Variants of a nanobody against the ribosomal silencing factor RsfS

The target was RsfS from the Terrabacteria group, a bacterial protein that keeps the ribosomal subunits from joining. The site lay across several of its strands and the neighbouring loops and helical turns, and it mixed aliphatic and aromatic side chains with acidic ones.

The target sequence was: MTSREKALAIARAAEAKKAADVVILDMEGLTLIADYFVICHGQNPIHVRAIADGVEEDLAEQGQMPSHREGYDAARWVLLDFDDVVLHVFLAAEREYYALERLWGDARRLELESLPGS

The starting nanobody was: EVQLVESGGGLVQPGGSLTLSCAASGFSLIRAGTAWYRQAPGKKRELVAGITAFGITNYMDSVKGRFTISRDNAKNSVYLQMNSLRAEDTAVYYCATDKGSYGALVDNEDDYDLWGQGTLVTVSS

Predicted complex (target, then binder):
């Protein structure tokens, strides 16, 4: 599974758990952390945990396991590290407060289609 | 061996500037949150500034606008730019990291599992 395919799979899994405003940032050339960030939010801590659990379960069925999980208990900002892709699941308020997307505003956004059509 | 090494401390006049460096060896800081703490003689060690692996920063109120924390992943280092220095900034400055955590900085020094030996900053005329 390529990094791009993994990012799309993570984003679709988050959407299946009704994560809000799912965004994929192309981090290649911008950081050594990962090739992609997937960013979304849930409505409350229970929903945030459900999104994280759902993504972890779906990716496990595809043979992809996170190497690190952080913030799960507080569920204000849950991070799942899939090595070349990092999933960020925020509460809505924390997403706005930390402004990770604004900090990395130079990153291109990956569309959910496999290749740009145009 | 896994360690953090601070450098850049020294004697400076009030209103002056210093840049502190925190270099990691034996592991990568790229995926680790890093903080600067300081301890003046006879005082508790206190958080000065923190930076997450993602570049999100925070500062104690008394240094906001004067100090800037930054990271340089290519050099495996974190920096503290200290401007408009005051006598009360005199302290030993330590960098610290939680190697297993991307973490936003939390004001709890027990969350950090690796500390440097410190670098002395003296602000005196």
């Amino acid at each position: 599974m390529t990094s791009r395919e993994k990012a799309l799979a993570i984003a679709r899994a988050a959407e299946a758990k009704k994560a809000a405003d799912v965004v994929i940032l192309d981090m290649e050339g911008l950081t050594l952390i990962a090739d992609y960030f997937v960013i979304c939010h849930g409505q409350n801590p229970i929903h945030v945990r459900a999104i994280a659990d759902g993504v972890e379960e779906d990716l496990a069925e595809q043979g992809q396991m996170p190497s690190h999980r952080e913030g799960y208990d507080a569920a204000r900002w849950v991070l799942l590290d899939f090595d070349d892709v990092v999933l960020h699941v925020f509460l809505a308020a924390e997403r706005e407060y930390y402004a990770l997307e604004r900090l990395w505003g130079d990153a291109r956004r990956l569309e959910l289609e496999s290749l740009p059509g145009s | 061996e896994v360690q953090l090494v601070e450098s850049g401390g020294g004697l400076v006049q009030p209103g002056g500037s210093l840049t502190l460096s925190c270099a990691a060896s034996g592991f990568s800081l790229i995926r680790a949150g890093t903080a600067w703490y300081r301890q003046a003689p006879g005082k508790k060690r206190e958080l000065v500034a923190g930076i997450t692996a993602f570049g999100i920063t925070n500062y104690m109120d008394s240094v906001k606008g004067r100090f800037t924390i930054s990271r340089d992943n290519a050099k495996n280092s974190v920096y503290l730019q200290m401007n408009s220095l005051r006598a009360e900034d005199t302290a030993v400055y330590y960098c610290a990291t939680d190697k297993g955590s991307y973490g936003a900085l939390v004001d709890n020094e027990d969350d950090y599992d690796l500390w440097g030996q410190g670098t002395l900053v003296t602000v005196s005329s």

Residues are numbered sequentially along each chain, without an antibody numbering scheme. In each round, a script made one or more swaps in the current lead, the best design so far, and the variant was ranked against it. All structures and binding effects described here were predicted, and none was measured.

The first round changed binder Phe54, in CDR2, to Met. The ring had rested against target Ile33, Phe37, Trp77, Leu79, His88 and Leu100, while its backbone hydrogen-bonded to target Trp104. Computed binding fell sharply. The model could not place the variant with confidence, so its contacts were unknown, but a flexible chain may fill this hydrophobic pocket less well than a flat ring.

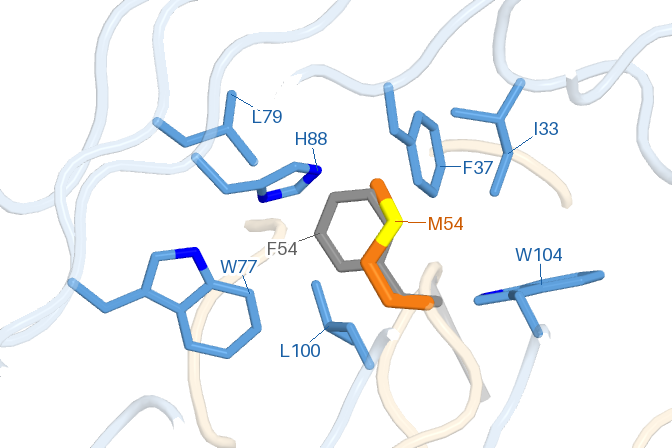
Binder Phe54 to Met, with the old side chain in gray, the new one in orange and target residues, including Phe37, Trp77 and His88, in blue. These views use one predicted model apiece and draw its polar contacts as dashes; the text follows the consensus of the predictions, so the two can differ.

Round two paired binder Gly55 to Ile with Tyr102 to Asp. Gly55 had only grazed target Leu103. Tyr102, in CDR3, had lain against target His68, Leu79 and Asp81, hydrogen-bonding to Asp81 and, through its backbone, to Glu70. By the model, the variant was far less likely to bind. No reliable pose emerged. A negative charge beside the target's acids was a plausible cause, although the two swaps could not be separated.

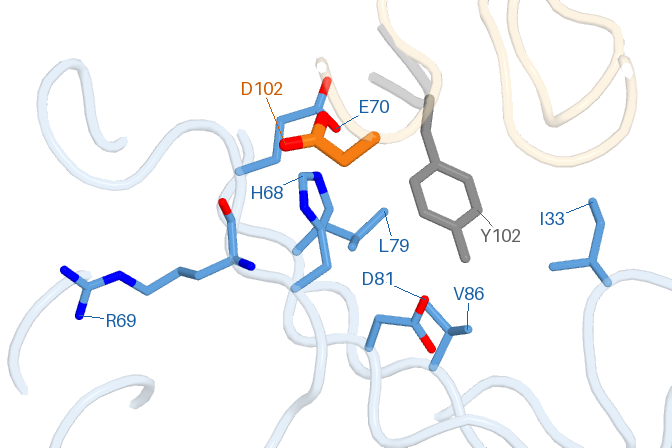
Binder Tyr102 to Asp, laid onto the earlier design's pose near target His68, Glu70 and Asp81.

In round three, binder Tyr102 to Lys replaced the same ring beside target His68, Leu79 and Asp81. Computed binding dropped steeply, and the complex was left uncertain. A charge complementary to the nearby acids apparently could not make up for the ring's packing and hydrogen bond.

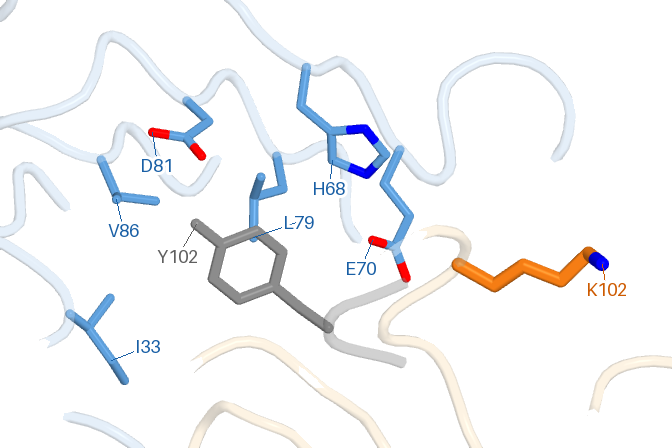
Binder Tyr102 to Lys, superposed on the earlier pose beside target His68, Glu70, Leu79 and Asp81.

Round four tested binder Gly103 to His, at a CDR3 position whose backbone hydrogen-bonded to target Glu70. Computed binding was essentially unchanged, and the starting design remained the current lead. The histidine kept that bond, added another to Glu70 and lay against target Glu70 and Trp77, but binder Tyr102 stopped packing against target Asp81. The gains and the loss may have cancelled.

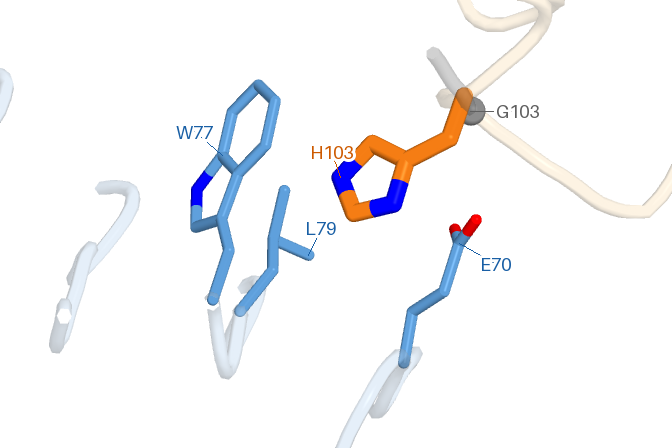
Binder Gly103 to His, with target Glu70, Trp77 and Leu79.

Binder Ala53, a CDR2 residue in glancing contact with target Ile33, was changed to Met in round five. The model judged this variant less likely to bind and gave it no dependable placement. Methionine may have been too long for the space.

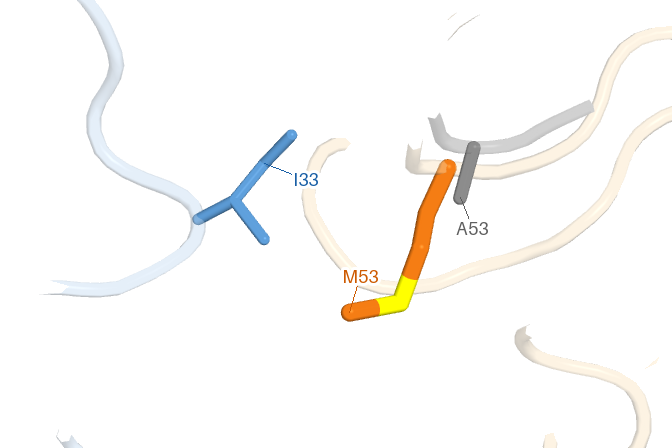
Binder Ala53 to Met, beside target Ile33.

Round six made the swap Tyr102 to Asn, at the binder position that met target His68, Glu70, Leu79 and Asp81. Computed binding went down by a wide margin. There was no trustworthy structure to inspect, but a short amide presumably lacked the reach and surface of tyrosine, despite being able to form hydrogen bonds.

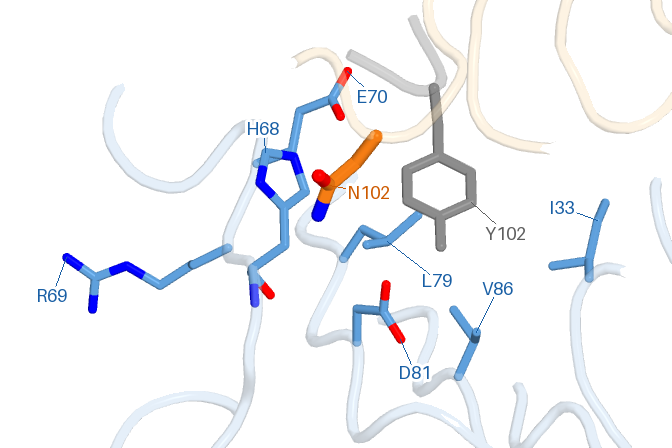
Binder Tyr102 to Asn, overlaid on the earlier pose with target His68, Glu70, Leu79 and Asp81.

In round seven, binder Ala53 to Gly removed the methyl group from the residue that brushed target Ile33. Computed binding declined, and the pose was unresolved. Glycine offers almost no packing surface and may also have loosened the loop.

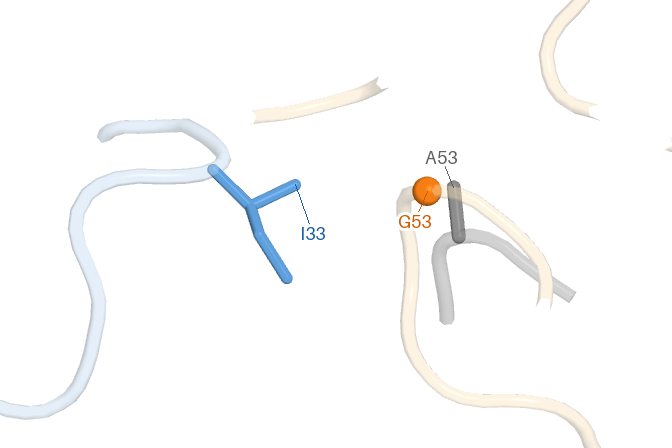
Binder Ala53 to Gly, next to target Ile33.

Round eight changed binder Ala53 to Val, at the same light contact with target Ile33. This variant was more likely to bind, by the model, and became the current lead. Valine packed against Ile33 where alanine had barely reached it. Taken with the glycine and methionine variants, this suggested room for a compact hydrophobic group a little larger than a methyl.

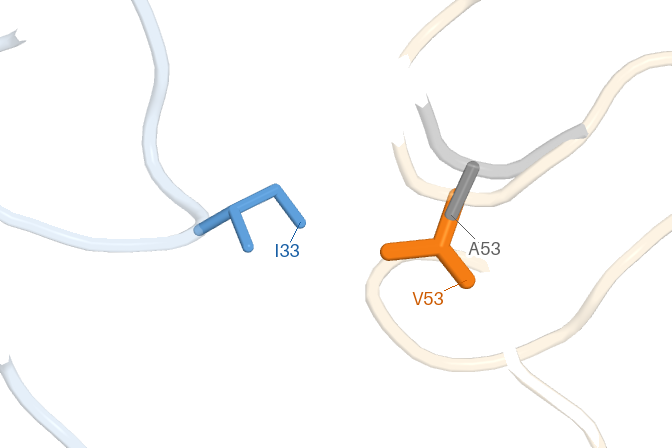
Binder Ala53 to Val, with target Ile33.

Round nine introduced binder Gly103 to Leu. In the current lead, the glycine only skimmed target Glu70, Trp77 and Leu79. Computed binding went up, and the swap was carried forward. The leucine settled against those same residues, and binder Ile56 gained a contact with the target's own Leu103. A nonpolar side chain probably suited the surface of Trp77 and Leu79 better than histidine had, although histidine was tested in an earlier background.

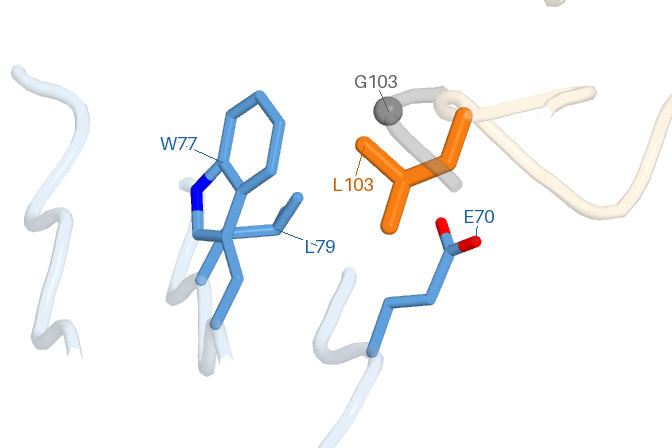
Binder Gly103 to Leu, with target Glu70, Trp77 and Leu79.

Round ten combined binder Thr52 to Asn with Ala104 to Asn, neither residue having a steady target contact in the current lead. Computed binding rose, and both swaps were kept. Asn52 made only marginal contact with target Trp77, as did Asn104 with target Glu70. Binder Leu103 gained a backbone hydrogen bond to Glu70, while binder Ile56 and Leu105 lost their packing against target Leu103 and Tyr98, respectively. The loops may have shifted slightly, but the contacts did not clearly explain the gain, and neither swap could be credited alone.

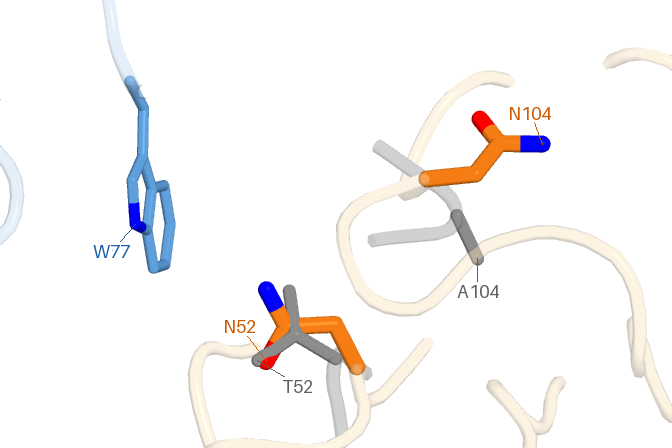
Binder Thr52 to Asn and Ala104 to Asn, with target Trp77.

In round eleven, binder Val53, which sat against target Ile33, was changed to Tyr. The model rated the result far less likely to bind. Tyrosine still packed against Ile33, but binder Arg31, in CDR1, lost its hydrogen bonds to the backbone of target Ile33 and Asp83. The large ring probably disturbed this neighbour, in keeping with a size limit at position 53.

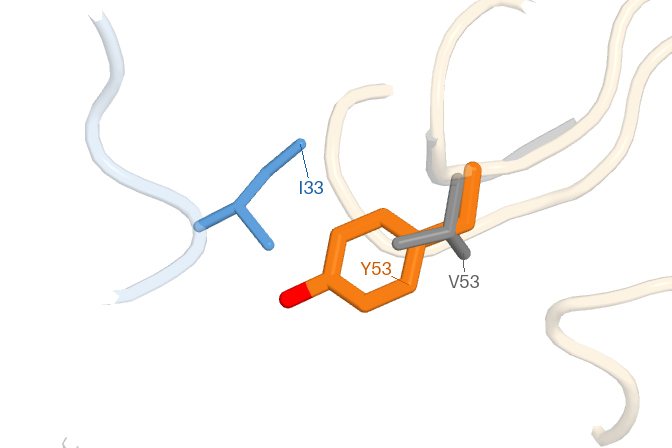
Binder Val53 to Tyr, beside target Ile33.

Round twelve joined binder Phe54 to Trp with Ile56 to Val. Phe54 had occupied the pocket of target Ile33, Phe37, Trp77, Leu79, Val86 and His88, and Ile56 had touched target Trp77, Tyr98 and Leu100. A large fall in computed binding followed. Tryptophan retained the partners of phenylalanine, whereas valine no longer reached Leu100. A strained fit of the larger ring, the lost contact or both could have been responsible.

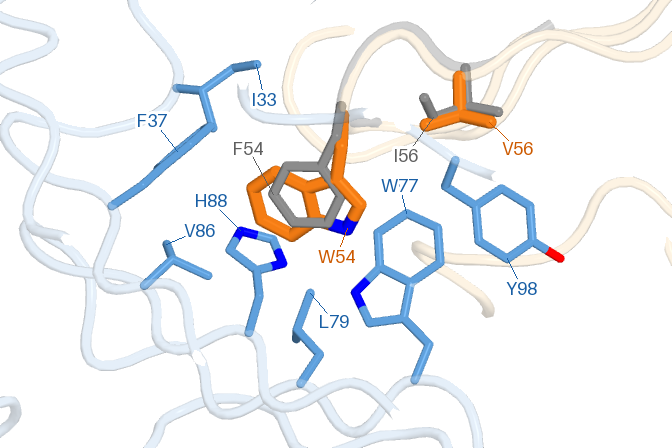
Binder Phe54 to Trp and Ile56 to Val, with target residues including Phe37, Trp77, His88 and Tyr98.

Round thirteen changed binder Phe54 to Lys, replacing the ring that lay among target Phe37, Trp77, Leu79 and their neighbours. The variant was much less likely to bind, by the model, and could not be docked with confidence. Burying a charge among largely nonpolar side chains would be expected to be costly.

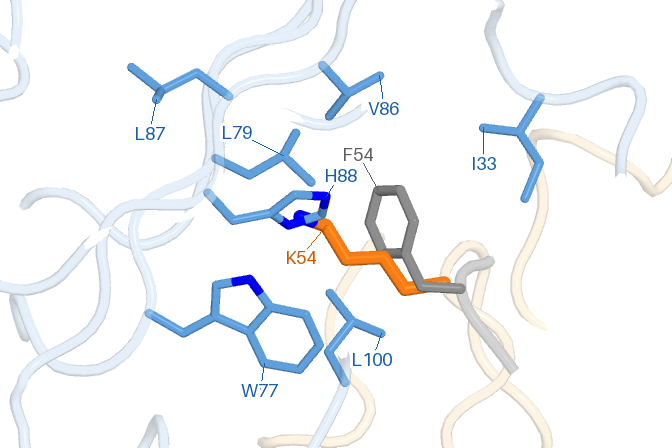
Binder Phe54 to Lys, laid onto the earlier pose among target Ile33, Trp77, Leu79 and His88.

In round fourteen, binder Ile56 to Leu accompanied Tyr102 to Val. The isoleucine had contacted target Trp77, Tyr98 and Leu100, and the tyrosine target His68, Glu70, Leu79 and Asp81. Computed binding went far down. Leu56 exchanged target Leu100 for target Leu103. Val102 kept the contacts with His68 and Leu79 and the backbone bond to Glu70, but lost both packing and hydrogen bonding with Asp81. That loss fitted the other results at position 102, though Leu56 may have contributed.

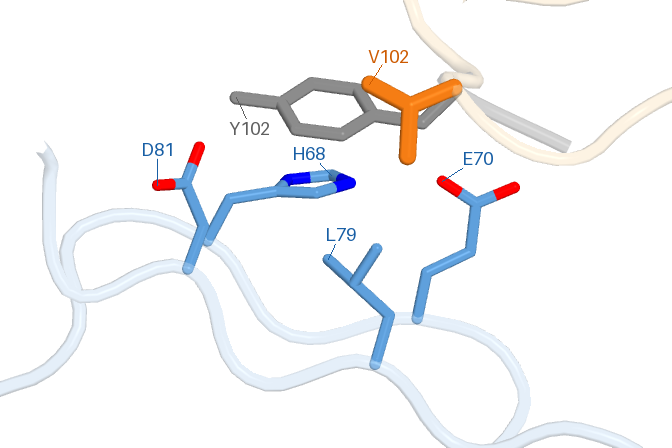
Binder Tyr102 to Val, with target His68, Glu70, Leu79 and Asp81.

Round fifteen tested binder Phe54 to Glu, in the pocket where the ring met target Ile33, Phe37 and Leu79, among others. Computed binding fell heavily, with no convincing pose. Since lysine had fared similarly, the pocket seemed to disfavor charge of either sign.

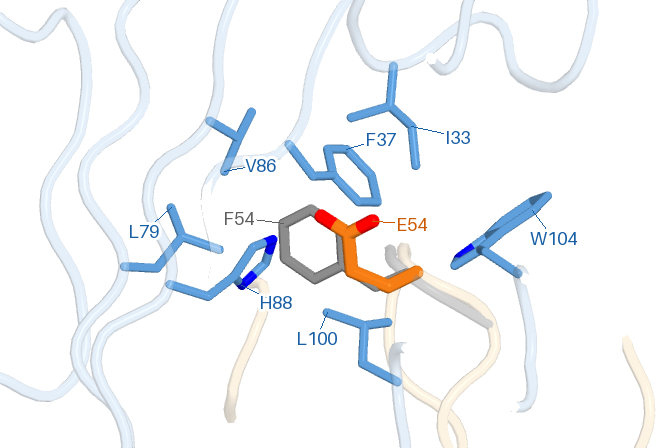
Binder Phe54 to Glu, with target residues including Ile33, Phe37, Leu79 and His88.

Round sixteen changed binder Phe54 to Leu, substituting an aliphatic group for the ring that spanned the same target pocket. By the model, this variant was far less likely to bind. Leucine kept target Trp77, His88 and the backbone bond to Trp104, but lost Ile33, Phe37, Leu79 and Val86. Binder Ile30 also lost target Ile33, binder Arg31 its bond to target Asp83, and binder Ile56 its contact with target Tyr98. Hydrophobicity alone appeared insufficient, and the ring may have helped to seat the surrounding loops.

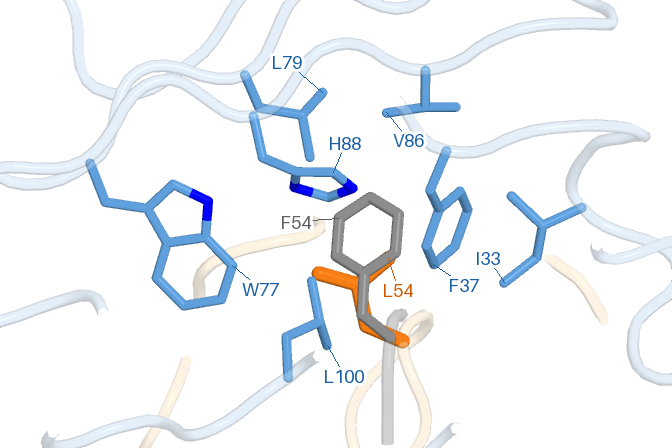
Binder Phe54 to Leu, with target residues including Phe37, Trp77, Leu79 and His88.

The best design overall was the one from round ten, carrying Thr52 to Asn, Ala53 to Val, Gly103 to Leu and Ala104 to Asn. By the model it was far more likely to bind than the start, and its interface was predicted with confidence.

Its sequence was: EVQLVESGGGLVQPGGSLTLSCAASGFSLIRAGTAWYRQAPGKKRELVAGINVFGITNYMDSVKGRFTISRDNAKNSVYLQMNSLRAEDTAVYYCATDKGSYLNLVDNEDDYDLWGQGTLVTVSS

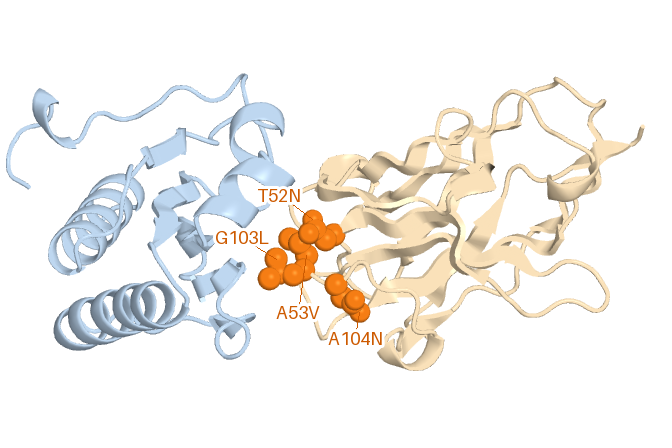
The whole final complex, with the target in pale blue, the binder in pale orange and the side chains that differ from the start as orange spheres.

For this site on RsfS, the predictions favored a binder built around two aromatic residues. Phe54 filled the hydrophobic pocket around target Phe37, Trp77 and Leu79, and Tyr102 combined ring packing with a hydrogen bond to target Asp81. Beside them, the model preferred moderately sized hydrophobic side chains, with valine at binder position 53 against target Ile33 and leucine at binder position 103 against target Glu70, Trp77 and Leu79. Binder Ile30 and Ile56 added packing, and binder Arg31 and Ser101 added polar contacts, including a salt bridge from Arg31 to target Asp81, although none of these was varied alone. The asparagines at binder positions 52 and 104 were supported only as a pair. The predictions argued against placing charged or non-aromatic residues at binder positions 54 and 102, against Trp54 combined with Val56, and against either glycine or a long or bulky side chain at position 53.